# Side-chain swaps in a minibinder against a DUF5753 protein

A helix-borne glutamate stands out at a largely uncharged site on the target, a DUF5753 domain-containing protein from Micromonospora. All structures and binding changes described here were computed by prediction, not measured in the laboratory.

Target: MRPGQSKGDSEDMMRGLVLMESLAGGRLPMPLPAVVVRQYPHLLGGTLPVQITELSVTRHRVLTVAMQVAEVLLPQRFYAHFLDDERMYVAFPNCVTVIDRDDPASADTARAVGALFDIPAAQMRFEEMFVNDHPDSPRTEAA

Starting 64-residue binder: SKEIFKEFKRLFRNGVYFTLSQLKEYLKIFGAPDYILTKKDFEGDLDEIDKLFEKVIKYAEKKL

Binder residues 16–19 lay alongside target residues 94–98, and the start of the binder's second helix met that glutamate, Glu71. Each trial modified the baseline, meaning the best design so far.

## Trial 1

The binder received Thr19→Leu and Asp45→Asn, both in loops. Thr19 had nestled against target Met67, Ala70, Glu71 and Asn94, hydrogen-bonding to the last, while Asp45 rested on target His60. The result was a large predicted loss. No reliable placement emerged, possibly because leucine lacks threonine's hydrogen-bonding hydroxyl.

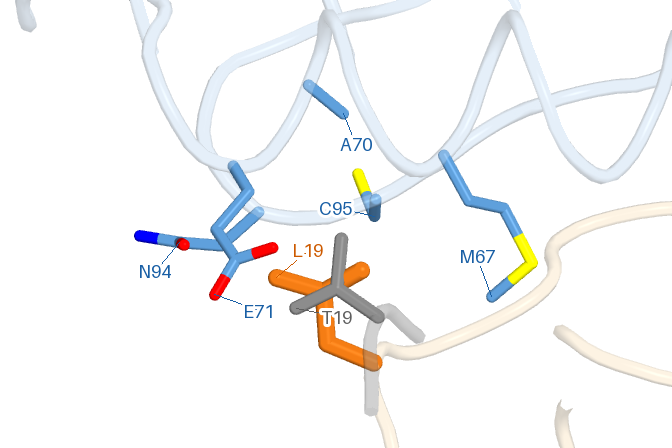
Thr19→Leu (old side chain gray, new orange) beside target Met67, Ala70, Glu71 and Asn94 (blue). Each close-up shows one of several predicted models, with close polar atoms joined by dashes; the discussion ignores those that don't recur across predictions.

## Trial 2

Gly15→Tyr, Val16→Phe and Phe42→Trp enlarged three binder residues. Loop residue Gly15 had grazed target residues 96–98, strand residue Val16 lay against target Cys95 and Thr97, and Phe42's backbone hydrogen-bonded to target Thr64. The variant came out far behind in the prediction. Its docking was uncertain, and the added rings may have crowded the paired strands.

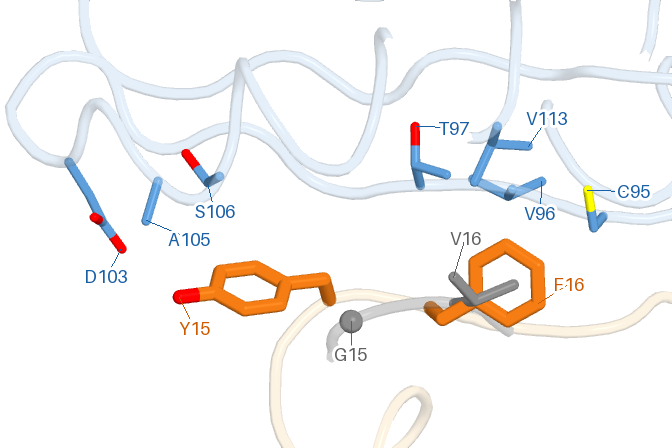
Gly15→Tyr and Val16→Phe with target Cys95, Val96 and Thr97.

## Trial 3

Ser1→Pro changed the binder's N-terminus, which had no lasting target contact, and Leu20→Lys changed a second-helix residue whose backbone hydrogen-bonded to target Glu71. The pair gave a predicted gain and entered the baseline. Contacts at both positions stayed the same. Lysine's positive charge may complement the glutamate, but no salt bridge appeared and neither swap was tested alone.

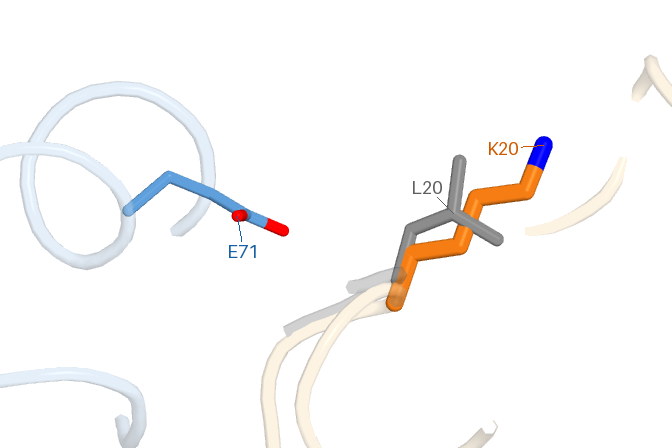
Leu20→Lys beside target Glu71.

## Trial 4

Ser21→Ala, in the binder's second helix, accompanied the loop swaps Phe42→Pro and Asp45→Glu. Ser21 had hydrogen-bonded to target Glu71 through backbone and side chain, while the others only brushed the target in this baseline. A predicted loss followed. Ala21 and Lys20 lacked the bonds to Glu71, both loop residues lost touch, and binder Leu46 left target Leu63. Any of these could have contributed.

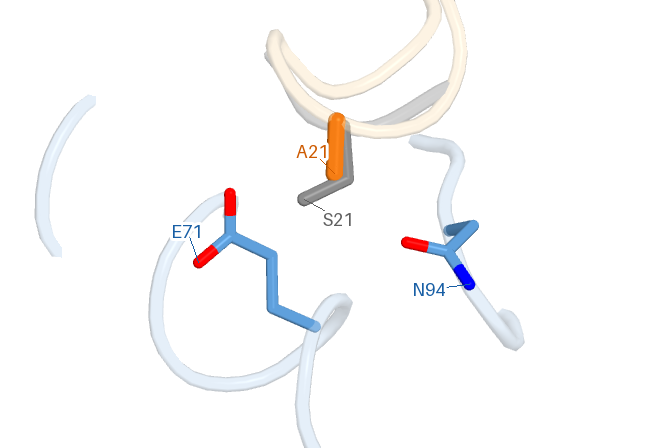
Ser21→Ala with target Glu71 and Asn94.

## Trial 5

Phe18→Trp altered a binder strand residue resting on target Cys95, and Thr19→Lys replaced the threonine bonded to target Asn94. The prediction put this variant far behind, without a dependable binding position. Lysine may have been too long for threonine's niche, although tryptophan's bulk could also have been responsible.

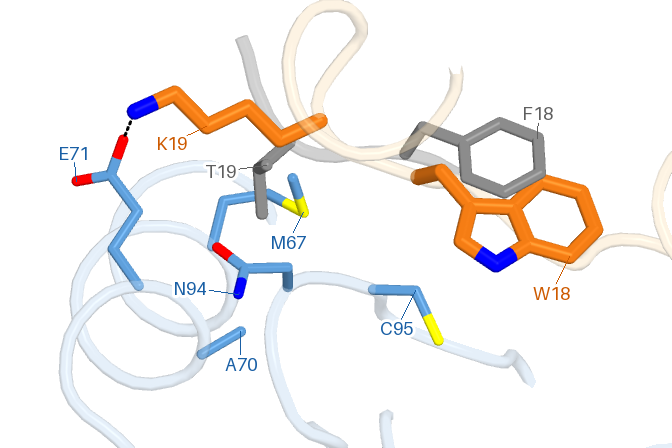
Thr19→Lys and Phe18→Trp with target Met67, Glu71, Asn94 and Cys95.

## Trial 6

The binder swaps were Tyr17→His and Asp45→Leu. Strand residue Tyr17 had paired its backbone with target Val96 and leaned on target Val98, while Asp45 skimmed target His60 and Leu63. The predicted loss was large. His17 kept the pairing but contacted target Leu63 and Met67 instead, Leu45 found no steady partner, and Lys20 lost its bond to target Glu71. The smaller ring perhaps seated the strand differently.

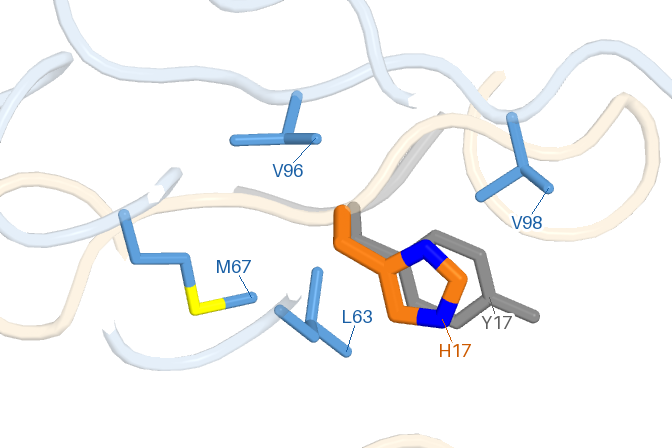
Tyr17→His among target Leu63, Met67, Val96 and Val98.

## Trial 7

Glu43→Asn and Asp45→Leu removed two negative charges from a binder loop that lightly touched target Thr64, His60 and Leu63. This design fell far behind in the prediction and could not be placed reliably. Such faint original contacts did not explain the result.

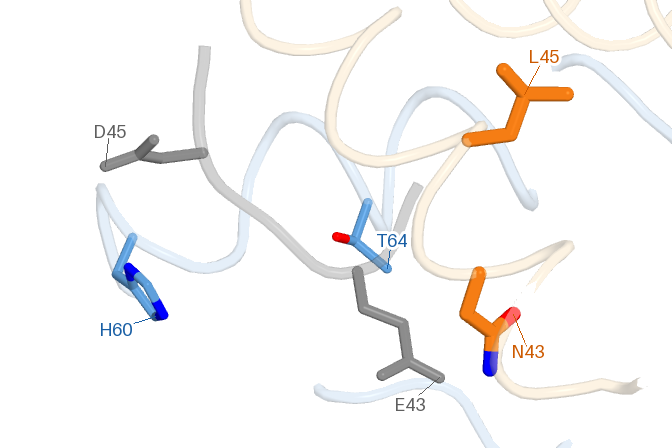
Asp45→Leu and Glu43→Asn, overlaid on the baseline pose, with target His60 and Thr64.

## Trial 8

Asn14→Thr changed a residue in the binder's first helix that grazed target Thr109, and Ser21→Arg replaced the serine bonded to target Glu71. Predicted binding was essentially unchanged, so the baseline stood. Thr14 remained peripheral. Arg21 kept the backbone bond, lay against Glu71, and hydrogen-bonded to that residue's backbone and to target Asn94, perhaps offsetting the missing hydroxyl.

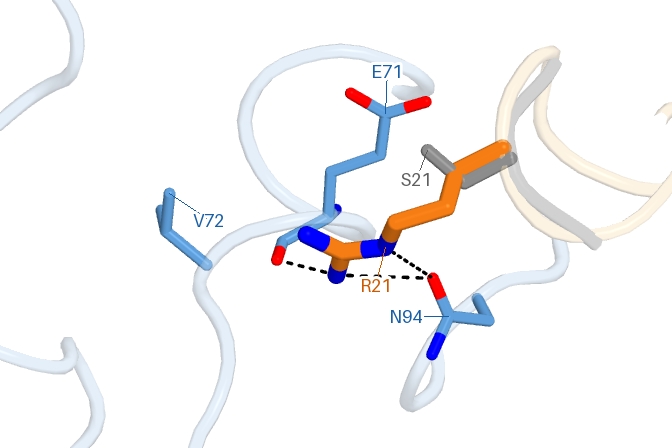
Ser21→Arg with target Glu71, Val72 and Asn94.

## Trial 9

Gly15→Gln, Phe18→Leu and Ser21→Ala were combined. In the baseline, these binder residues respectively shared a backbone hydrogen bond with target Val98, rested on target Cys95 and bonded to target Glu71. A large predicted loss resulted. All three interactions faded to glancing contact and Lys20's bond to Glu71 disappeared, suggesting that the whole segment had loosened.

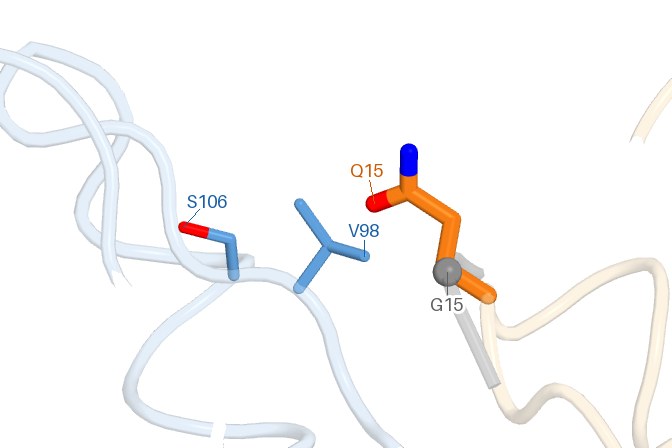
Gly15→Gln near target Val98 and Ser106.

## Trial 10

Phe18→Met replaced the binder ring lying on target Cys95, and Gln22→Tyr changed a second-helix residue contacting target Asn94. The variant came out behind in the prediction. Tyr22 kept its contact and binder Val16 gained one with target Thr97, but Met18 scarcely reached the target and binder Leu46 left target Leu63. A flexible chain may cover Cys95 less well than a phenyl ring.

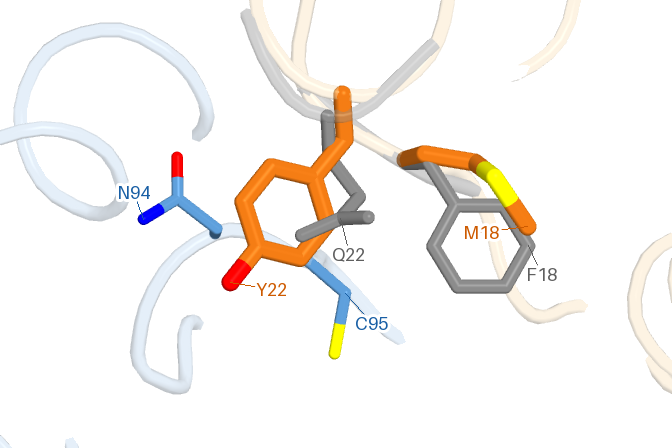
Phe18→Met and Gln22→Tyr with target Asn94 and Cys95.

## Trial 11

Gly15→Glu and Ser21→Met altered the binder's hydrogen-bond partners for target Val98 and Glu71. Together they brought a large predicted loss. Glu15 kept its backbone bond and formed a salt bridge with target Arg87, but sat near the like-charged target Asp100. Neither Met21 nor Lys20 bonded to Glu71, and the strand's packing shifted. Repulsion and lost bonds plausibly outweighed the bridge.

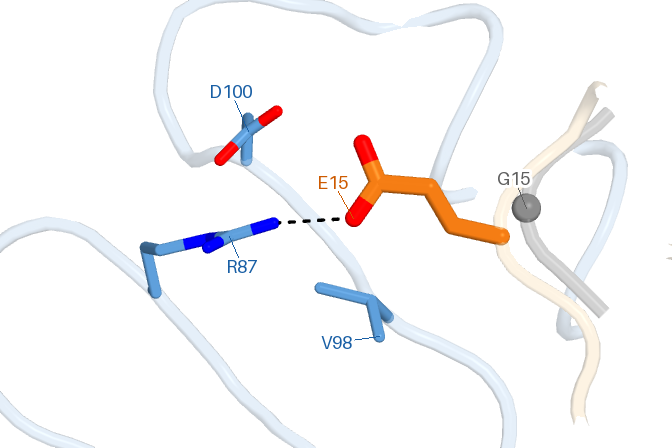
Gly15→Glu with target Arg87, Val98 and Asp100.

## Trial 12

Arg13→Tyr, in the binder's first helix, and Ile36→Pro, in a loop, changed residues without stable target contacts. Asp45→Ser shortened one that skimmed target His60 and Leu63. The design came out ahead in the prediction and became the baseline. Of the three, only Ser45 even brushed the target, at His60. Elsewhere, binder Val16 and Glu43 gained packing against target Thr97 and Thr64, and Thr19 added a hydrogen bond to target Asn94's backbone. The benefit was probably indirect and could not be assigned to one swap.

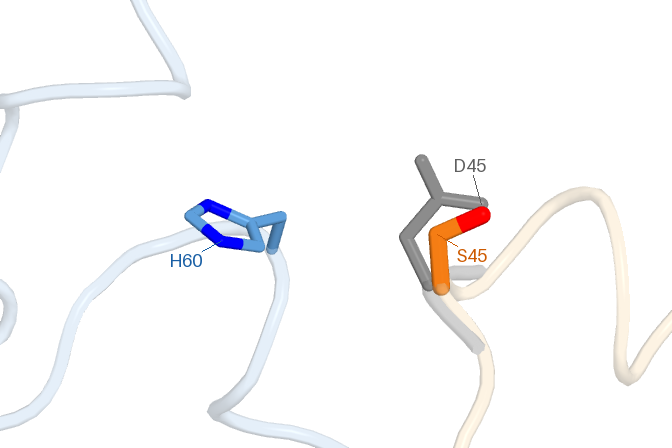
Asp45→Ser beside target His60.

## Trial 13

Val16→Met and Tyr17→His changed the binder strand where it met target residues 95–98, while Leu46→Val shortened a third-helix residue lying on target Leu63. The prediction showed a large loss. Met16 additionally reached target Val113, and His17 and Val46 both contacted target Leu63 and Met67. However, target Val98 lost its packing with position 17 and its bond to Gly15, which may have mattered more.

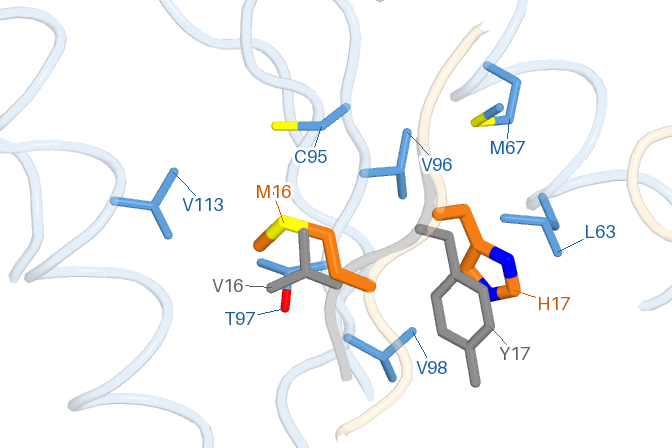
Tyr17→His and Val16→Met with target Leu63, Met67, Val98 and Val113.

## Trial 14

Tyr17→Ile, Phe18→Ala and the third-helix swap Ile49→His replaced binder side chains resting on target Val98, Cys95 and Leu63, respectively. The variant finished far behind in the prediction. His49 kept its contact, but Ile17 shifted to target Met67, Ala18 hardly touched anything, and binder Glu43 and Gly44 released target Thr64. Removing both aromatic rings likely left the strand poorly supported.

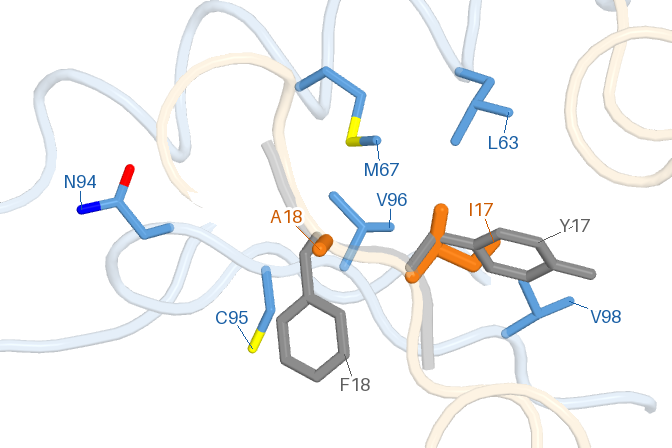
Tyr17→Ile and Phe18→Ala with target Met67, Cys95, Val96 and Val98.

## Trial 15

Val16→Trp enlarged the binder residue against target Cys95 and Thr97, and Ser45→Leu enlarged the one grazing target His60. There was a large predicted loss, with no trustworthy docking. Tryptophan may not have fitted, though leucine at position 45 had also accompanied earlier losses.

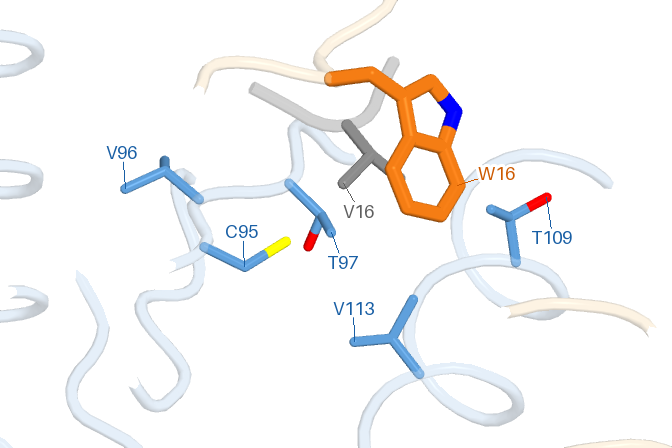
Val16→Trp near target Cys95, Thr97, Thr109 and Val113.

## Trial 16

The binder received Asn14→Asp, Tyr17→Asp and Thr19→Ile. Asn14 had brushed target Thr109, Tyr17 engaged target Val96 and Val98, and Thr19 hydrogen-bonded to target Asn94. This combination came out far behind in the prediction, and its position on the target was unresolved. A charge facing nonpolar residues and the loss of threonine's hydroxyl were both plausible causes.

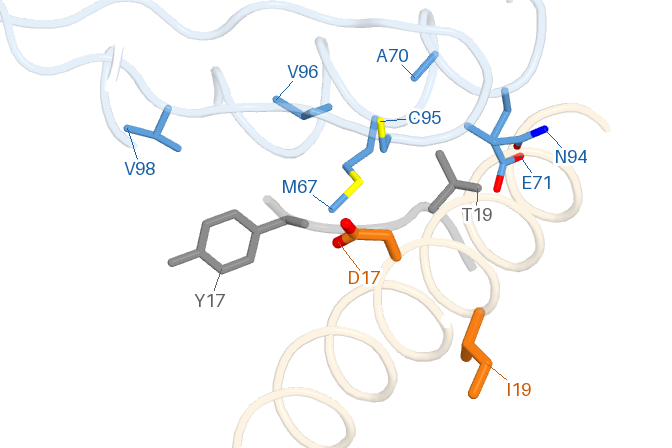
Thr19→Ile and Tyr17→Asp, overlaid on the baseline pose, with target Met67, Glu71, Asn94 and Val98.

## Final design

The best design came from trial 12 and carried Ser1→Pro, Arg13→Tyr, Leu20→Lys, Ile36→Pro and Asp45→Ser. It came out far ahead of the start in the prediction, with a confidently modelled interface.

Final binder: PKEIFKEFKRLFYNGVYFTKSQLKEYLKIFGAPDYPLTKKDFEGSLDEIDKLFEKVIKYAEKKL

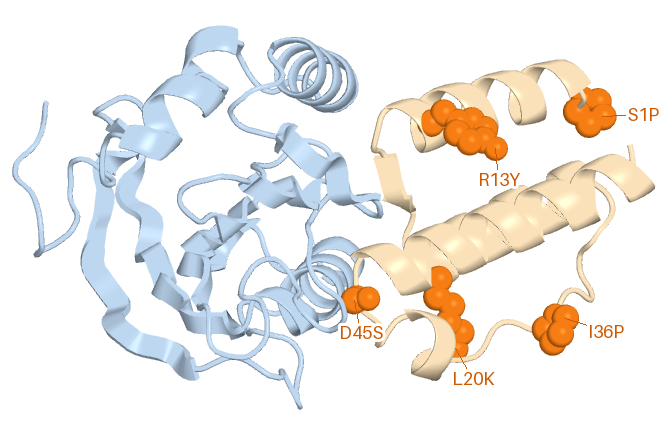
The final complex, with the target pale blue, the binder pale orange and side chains differing from the start as orange spheres.

## What the predictions favored

Because swaps always came in groups, preferences at single positions remain inferences. The predictions favored a binder segment whose backbone paired with target Asn94, Val96 and Val98. It carried glycine at 15, compact valine at 16, tyrosine at 17 against Val98, phenylalanine at 18 against target Cys95, and small, hydrogen-bonding threonine at 19.

They also favored backbone bonds from binder positions 20 and 21 to target Glu71, with lysine at 20 and serine or arginine at 21. Nonpolar binder Leu46 and Ile49 covered target Leu63, while the preceding loop met target Thr64 and carried a small serine at 45.

The binder changes to avoid, judging from the predicted losses, were added bulk at 15 or 16, replacement of residues 17–19, alanine or methionine at 21, and leucine at 45. New side-chain contacts did not compensate when backbone bonds to target Glu71 or Val98 were lost.